# Nanobody side chains at the surface of PilP

The target was the pilus assembly protein PilP from Rhodobacterales.

Target sequence, possibly a single domain: MTQMNAGGTTPPNVASKATTRVPMSKNRPMVIGIFGPENDLTALVRLPGGKTTKVQRGERLTGKQVVRIDSEGLVLARGGREERLALP

Starting nanobody, numbered sequentially like the target: QVQLQESGGGLVQAGGSLRLSCAASGRTFSILFMGWFRQAPGKEREFVATILWSADFTYYTDSVKGRFTISRDNAKNTVYLQMNSLKPDDTAVYYCAASLKPGVIQRPPSNWRYWGQGTQVTVSS

This is the structural model for those sequences.
């Protein structure tokens, strides 16, 4: 059993480090980890507010559906349009 | 630079427990993930567990789930691996590792920039 605790500690602090640069879009989530077996990958994502969440294929992220996860990132879709979030 | 030093290895009987520590020093603010790997004689180094340095995220290889717990004490820049219900198959050199960047976590070891020198864990039957 994986010991994952969504409880009380939220990583805050993109803001203090982000004051020196915003690499691309201030409202885009960032993929920070990819893990799991090749045919069942999970992405660990840091949201613009600094919250960290996990997503698998078929789940939603920022109102969009995760349609693929691979070793280089993930693909989101909404309304027939796809958007890639790559590992940085 | 980040330096890692493990401690807590040793000889223990099957069914026993052991707690490993990994003290990090240097530019520890740059760490994104800390993790444990192990290498048994004649085998490749394999992923055991990881923890996100600044948030509540852990991930374990299947063979240790429910028996091993990774945790951290950021004030001491230290990560722990509590190993319970140990089996002879857990015998290995255990390595602490740190990753400074996003990536595929449990594969391969090349995704991990900094390594300790390892601590031997031997589980006797």

All structures and binding effects described here were inferred by computation, not observed in experiments.

## 1. L52→W/S54→Y

L52→W/S54→Y likely disfavored complex formation. In the binder's CDR2, L52 had rested against target I32, and tryptophan reached target L44 as well. Binder S54 had grazed target R46, whereas tyrosine found no lasting partner. The binder also shifted, bringing its Y59 against target G36. The added bulk may have disturbed the fit, and the starting design remained the parent sequence.

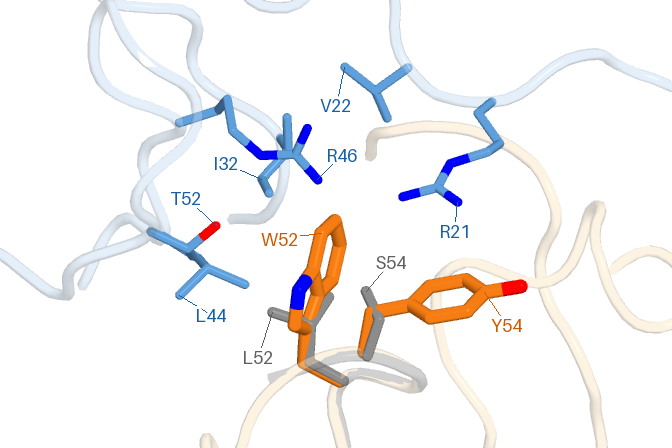
L52→W/S54→Y near target I32, L44, R46 and T52, with the old binder overlaid on the new pose, old side chains gray, new ones orange and target residues blue. Here and below, any dashes link polar atoms that lie close in one sampled model; only those that persist from model to model count as bonds in the text.

## 2. L32→F/R107→K

The L32→F/R107→K form of the binder was predicted to grip the target about as tightly as the parent sequence. In CDR1, L32 had only brushed target I32 and R46, while phenylalanine settled against I32. Neither arginine nor lysine at CDR3 position 107 engaged the target consistently. The firmer hydrophobic contact brought no evident gain, and neither swap was kept.

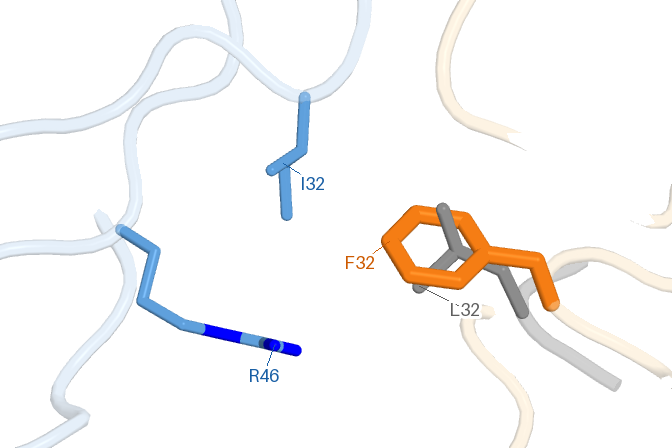
L32→F beside target I32 and R46.

## 3. F29→S/W112→S

The short version for F29→S/W112→S: likely better binding. Binder positions 29 in CDR1 and 112 in CDR3 made no persistent contact with PilP, either as aromatics or as serines, so the contacts did not explain the gain. An indirect effect on loop shape was possible. This mutant became the parent sequence.

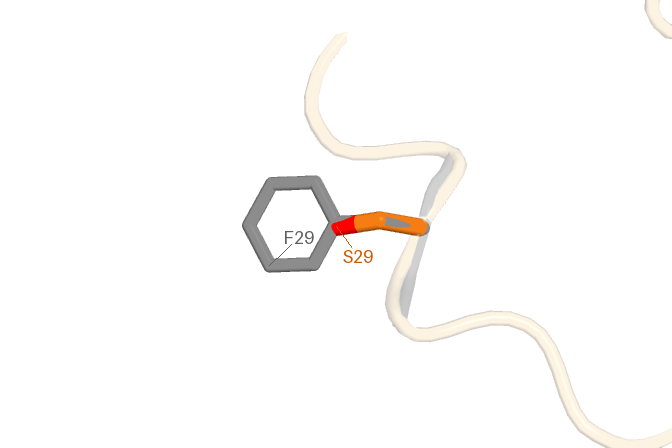
F29→S with the old binder overlaid on the new pose and no target residue near enough to draw.

## 4. S54→N/P109→N

S54→N/P109→N was a probable improvement in binding. Asparagine at CDR2 position 54 gave up serine's faint contact with target R46, and CDR3 position 109 had no regular partner before or after. Binder G103 even lost its backbone hydrogen bond to target I32. Nothing in these contacts accounted for the benefit. Both swaps joined the parent sequence.

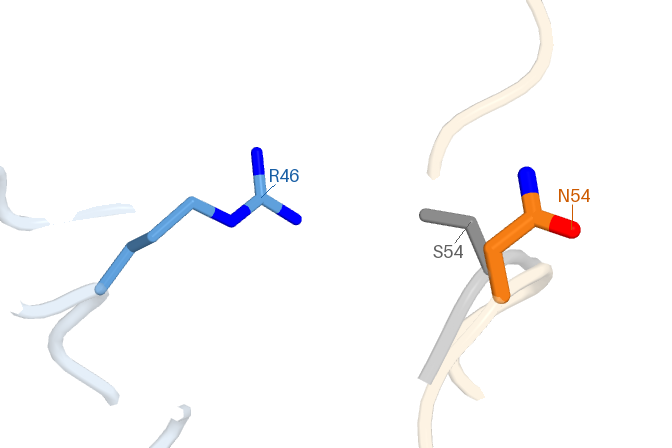
S54→N beside target R46.

## 5. L52→F

Modelling L52→F suggested much poorer binding to the target. The binder's leucine lay against target I32 and T52. Phenylalanine kept both and added L44, while binder V104 gained contact with target I34. Touching more of the target was evidently not enough: a rigid, flat ring may have fitted this hydrophobic patch less well than leucine. The swap was dropped.

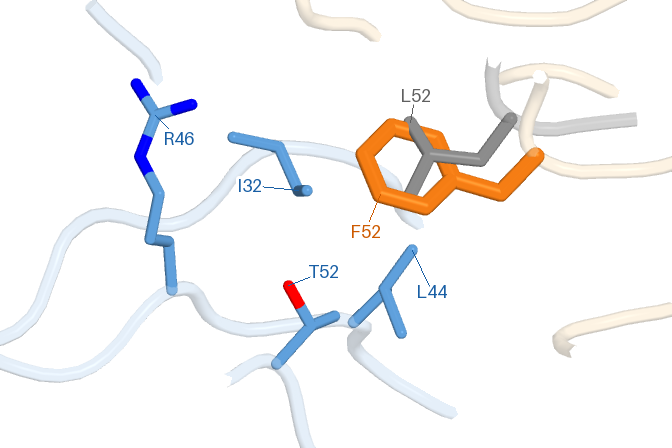
L52→F among target I32, L44, R46 and T52.

## 6. Y59→N/R107→T

Y59→N/R107→T likely disfavored complex formation strongly. In CDR2, Y59 had leaned on target F35 and hydrogen-bonded to the backbone of target G36. The shorter asparagine kept only the F35 contact. Threonine at binder position 107 lost arginine's glancing contact with target S71, although binder G103 regained its bond to target I32. Losing tyrosine's ring and reach was a plausible cause, but the swaps were not separated. Neither was retained.

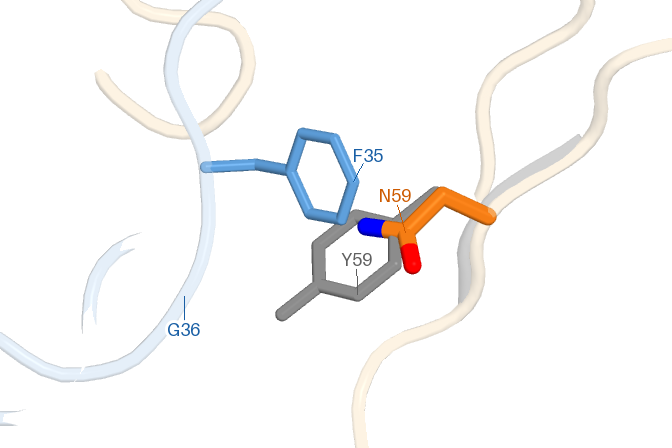
Y59→N beside target F35 and G36.

## 7. P102→F

The P102→F form was predicted to grip the target far less tightly. In CDR3, P102 nestled against target I32 and P88. Phenylalanine touched the same residues, but binder L52 lost its hold on target I32 and T52, even as binder V104 met target I34. The larger ring probably upset the neighboring packing, and it also lacked proline's backbone restraint. Proline stayed.

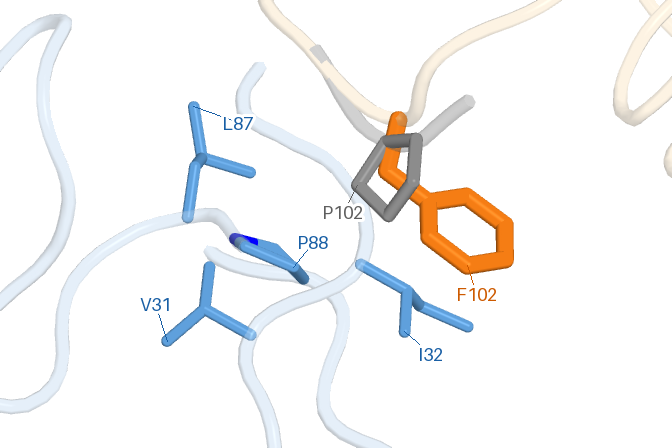
P102→F among target V31, I32, L87 and P88.

## 8. P102→W

For P102→W, the short version was likely much worse binding. Tryptophan also preserved the contacts with target I32 and P88. Binder L52, however, traded target I32 and T52 for L44, and binder F33 lost L44. As with phenylalanine, a large aromatic seemed to hold its own place at its neighbors' expense. The parent sequence was unchanged.

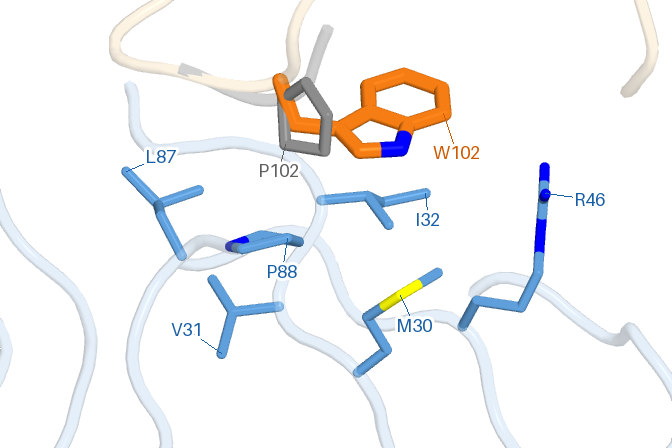
P102→W among target M30, V31, I32, R46, L87 and P88.

## 9. P102→G/R107→T

P102→G/R107→T was a probable impairment of binding. Glycine only skimmed target I32 and L87, where proline had sat firmly against I32 and P88, and threonine again lost the light touch on target S71. New contacts from binder G103 and V104 did not compensate. Together with the aromatic mutants, this suggested that position 102 needed a compact, rigid residue. The mutant was set aside.

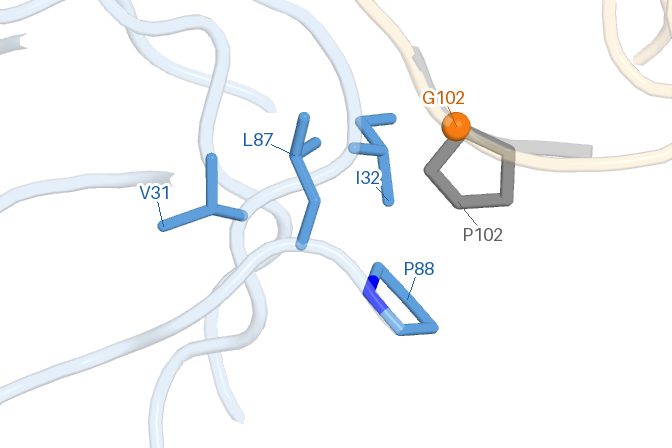
P102→G among target V31, I32, L87 and P88.

## 10. F57→Y/Y59→V

Modelling F57→Y/Y59→V suggested poorer binding. In CDR2, F57 had spanned target F35, L44 and K54, and tyrosine kept only L44 and K54. Valine at binder position 59 still touched target F35, but its side chain could not hydrogen-bond to G36. Either swap could have weakened the cover around F35, and neither was carried forward.

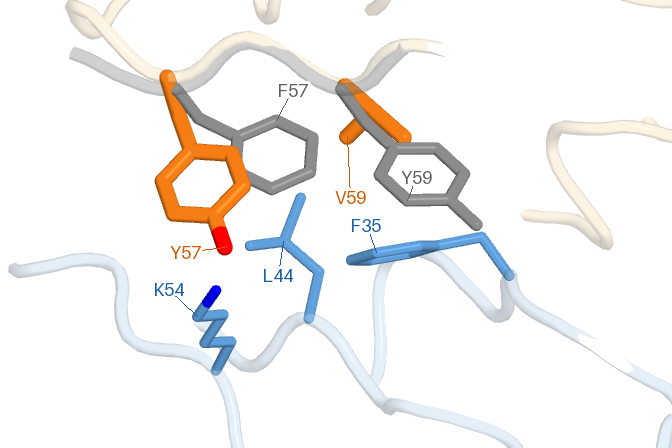
F57→Y/Y59→V near target F35, L44 and K54, with the old binder overlaid on the new pose.

## 11. L52→I/Y59→K

L52→I/Y59→K likely disfavored complex formation by a wide margin. The binder shifted, and isoleucine met target F35 and L44 instead of I32 and T52. Lysine lay along target F35 and G36, formed a salt bridge with D40, and hydrogen-bonded to T42 and the D40 backbone.

Binder F33 moved from target L44 to F35, while binder F57 and Q106 both lost F35. The new polar bonds, which must compete with water, apparently could not pay for the rearranged packing. The parent sequence stood.

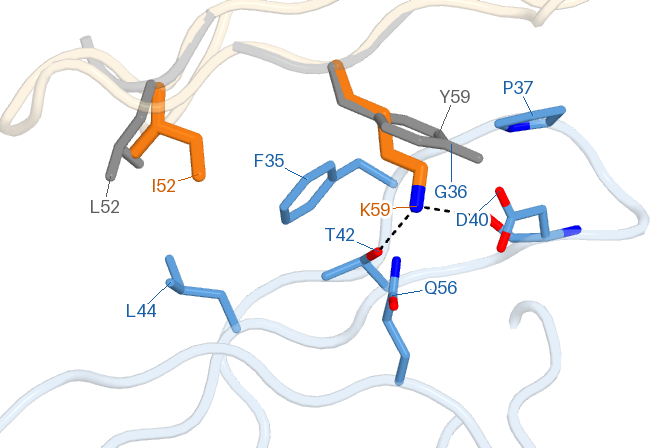
L52→I/Y59→K near target F35, G36, D40, T42 and L44, with the old binder overlaid on the new pose.

## 12. L52→V/I105→L

The L52→V/I105→L form was expected to grip the target less tightly. The shorter valine lost target I32 and T52 and scarcely reached L44. In CDR3, leucine reproduced I105's contacts with target G33 and F35 and its backbone hydrogen bond to I34. That pointed toward valine as the cause, although neither swap was tested alone. Both were discarded.

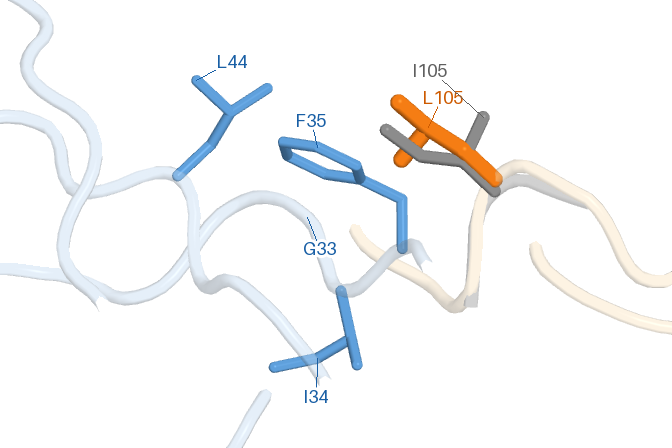
I105→L among target G33, I34, F35 and L44.

## 13. I105→N

The short version for I105→N: likely far worse binding. Asparagine held none of isoleucine's contacts with target G33 and F35, nor even the backbone bond to I34. The binder shifted, its T50 met target F35, and its Y59 lost the bond to target G36. Since leucine had preserved the local contacts, a hydrophobic side chain probably held this part of CDR3 against the target strand. Isoleucine was retained.

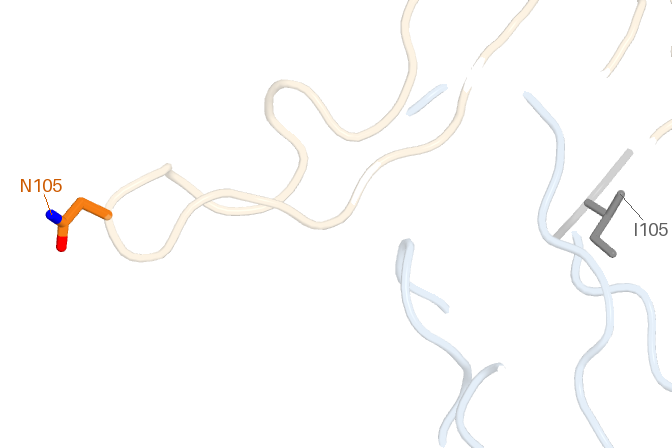
I105→N with the old binder overlaid on the new pose and no target residue within drawing range.

## 14. L52→R

L52→R was a probable setback for binding. Arginine still lay against target I32 but lost T52 and formed no salt bridge. Binder Y59 gained packing with target G36, and binder G103 regained its bond to target I32. An unpaired charge likely suited this patch poorly, though the uncharged replacements suggested that leucine's shape mattered too. The swap was not kept.

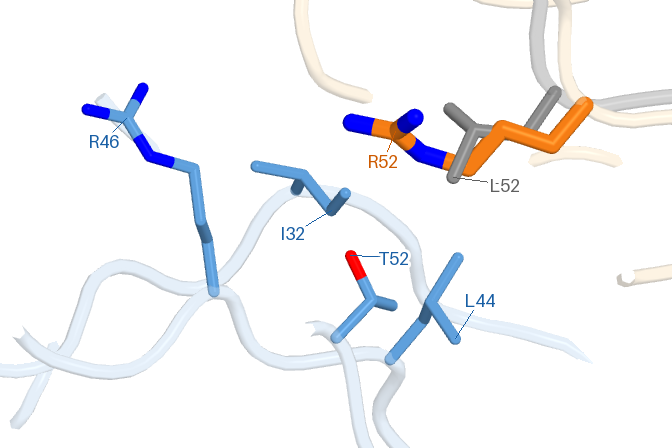
L52→R among target I32, L44, R46 and T52.

## 15. Q106→D

Modelling Q106→D suggested better binding to the target. In CDR3, aspartate kept glutamine's contact with target F35 and its hydrogen bond to the G36 backbone, but no longer packed against G36. Binder G103 recovered its backbone bond to target I32, and binder V104 met target I34. Meanwhile, binder Y59 lost its bond to target G36, and binder I105 lost target G33.

The shorter side chain may have let CDR3 settle better along the strand, although the same G103 and V104 gains had appeared in poorer mutants. This mutant became the parent sequence.

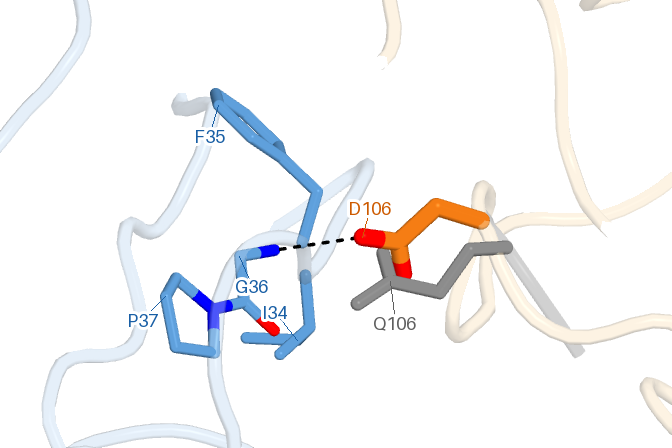
Q106→D beside target I34, F35, G36 and P37.

## 16. R107→D/N111→K

R107→D/N111→K likely left complex formation essentially unaffected. In the new parent sequence, R107 hydrogen-bonded to the backbone of target G36, and aspartate lost that bond. CDR3 position 111 had no stable partner as either asparagine or lysine. The arginine bond thus appeared dispensable, unless the second swap masked its loss. Neither swap was adopted.

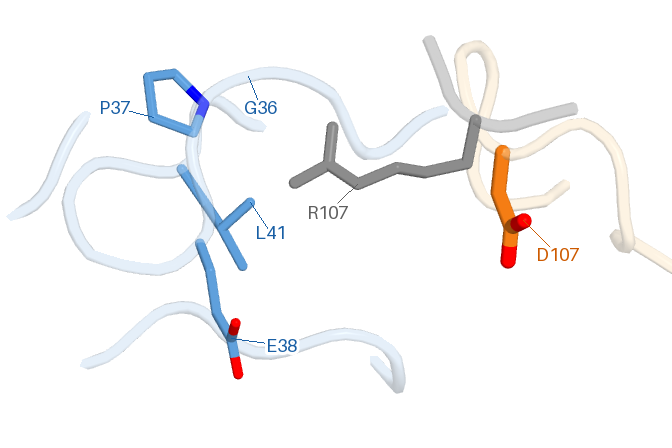
R107→D near target G36, P37, E38 and L41.

## 17. Y59→F/P102→Q

The Y59→F/P102→Q form was predicted to grip the target much less tightly. Phenylalanine kept tyrosine's contact with target F35, and glutamine kept proline's with target I32 and P88. Binder L52 lost target T52, as it had with the aromatics at position 102. This fitted a need for proline's compact ring, but the missing tyrosine hydroxyl could also have contributed. The parent sequence was kept.

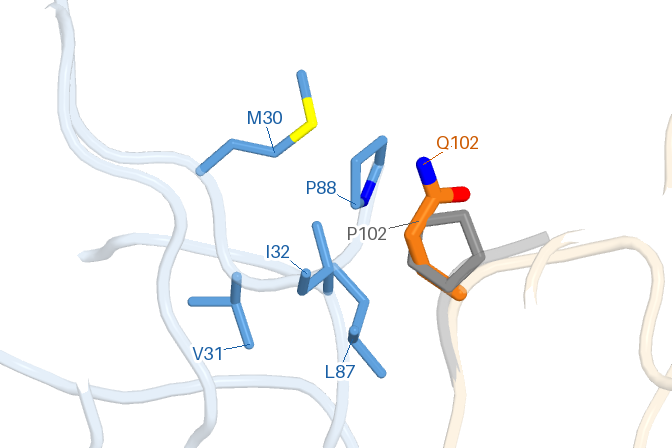
P102→Q among target M30, V31, I32, L87 and P88.

## 18. R107→D

For R107→D alone, the short version was likely no change in binding. Aspartate again lost the hydrogen bond to target G36 and found no replacement, this time with no second swap to compensate. Tolerance of a full charge reversal suggested that this binder position contributed little. Arginine remained.

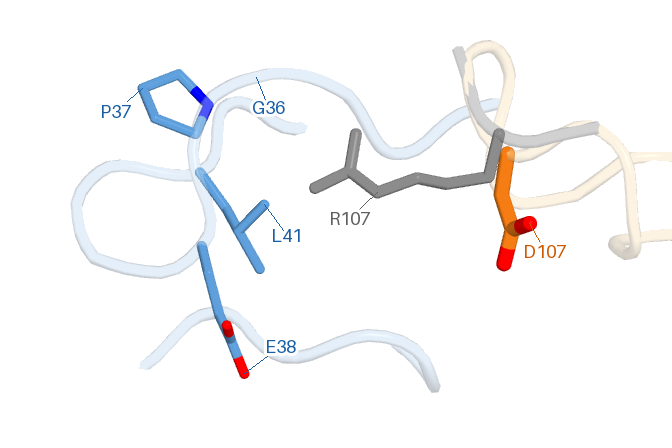
R107→D near target G36, P37, E38 and L41.

## 19. F57→G/Y59→L

F57→G/Y59→L was a probable severe impairment of binding. Glycine surrendered all of F57's contacts with target F35, L44 and K54, while leucine at binder position 59 still touched F35. Gains elsewhere, including a backbone hydrogen bond from binder T58 to target K54, did not make up the difference. Removing a broad hydrophobic ring was the likeliest cause, though not an isolated one. The mutant was dropped.

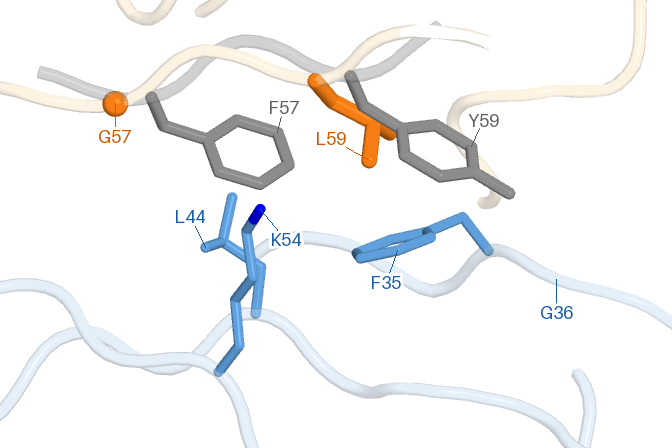
F57→G/Y59→L near target F35, G36, L44 and K54.

## What the predictions favored

The best design was mutant 15, carrying F29→S/S54→N/Q106→D/P109→N/W112→S. It was predicted to bind far better than the starting nanobody, with a confidently modelled interface.

Final sequence: QVQLQESGGGLVQAGGSLRLSCAASGRTSSILFMGWFRQAPGKEREFVATILWNADFTYYTDSVKGRFTISRDNAKNTVYLQMNSLKPDDTAVYYCAASLKPGVIDRPNSNSRYWGQGTQVTVSS

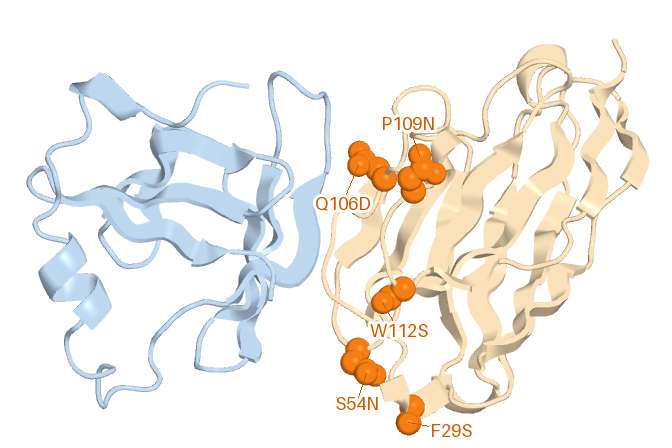
The whole final complex, with the target pale blue, the binder pale orange and side chains that differ from the start as orange spheres.

The predictions favored a binder that ran CDR3 along the target strand at I32 to F35. Binder G103 and I105 supplied backbone hydrogen bonds, and V104 lay against target I34 and S71. Position 102 preferred compact, rigid proline against target I32 and P88, and position 105 needed a hydrophobic side chain against F35. At 106, aspartate was favored over glutamine beside the target's G36 backbone.

Binder F33, L52, F57 and Y59 covered the adjoining surface formed by target I32, F35, L44, T52 and K54. Leucine was preferred at 52. The original aromatics were the safest choices at 57 and 59, although these were only changed in paired swaps. Position 107 tolerated either charge, and the gains from paired swaps at 29/112 and 54/109 remained unexplained.

The models argued against aromatics or arginine at binder position 52, replacing P102, putting a polar residue such as asparagine at 105, and pursuing new contacts at the cost of the existing packing around target I32 and F35.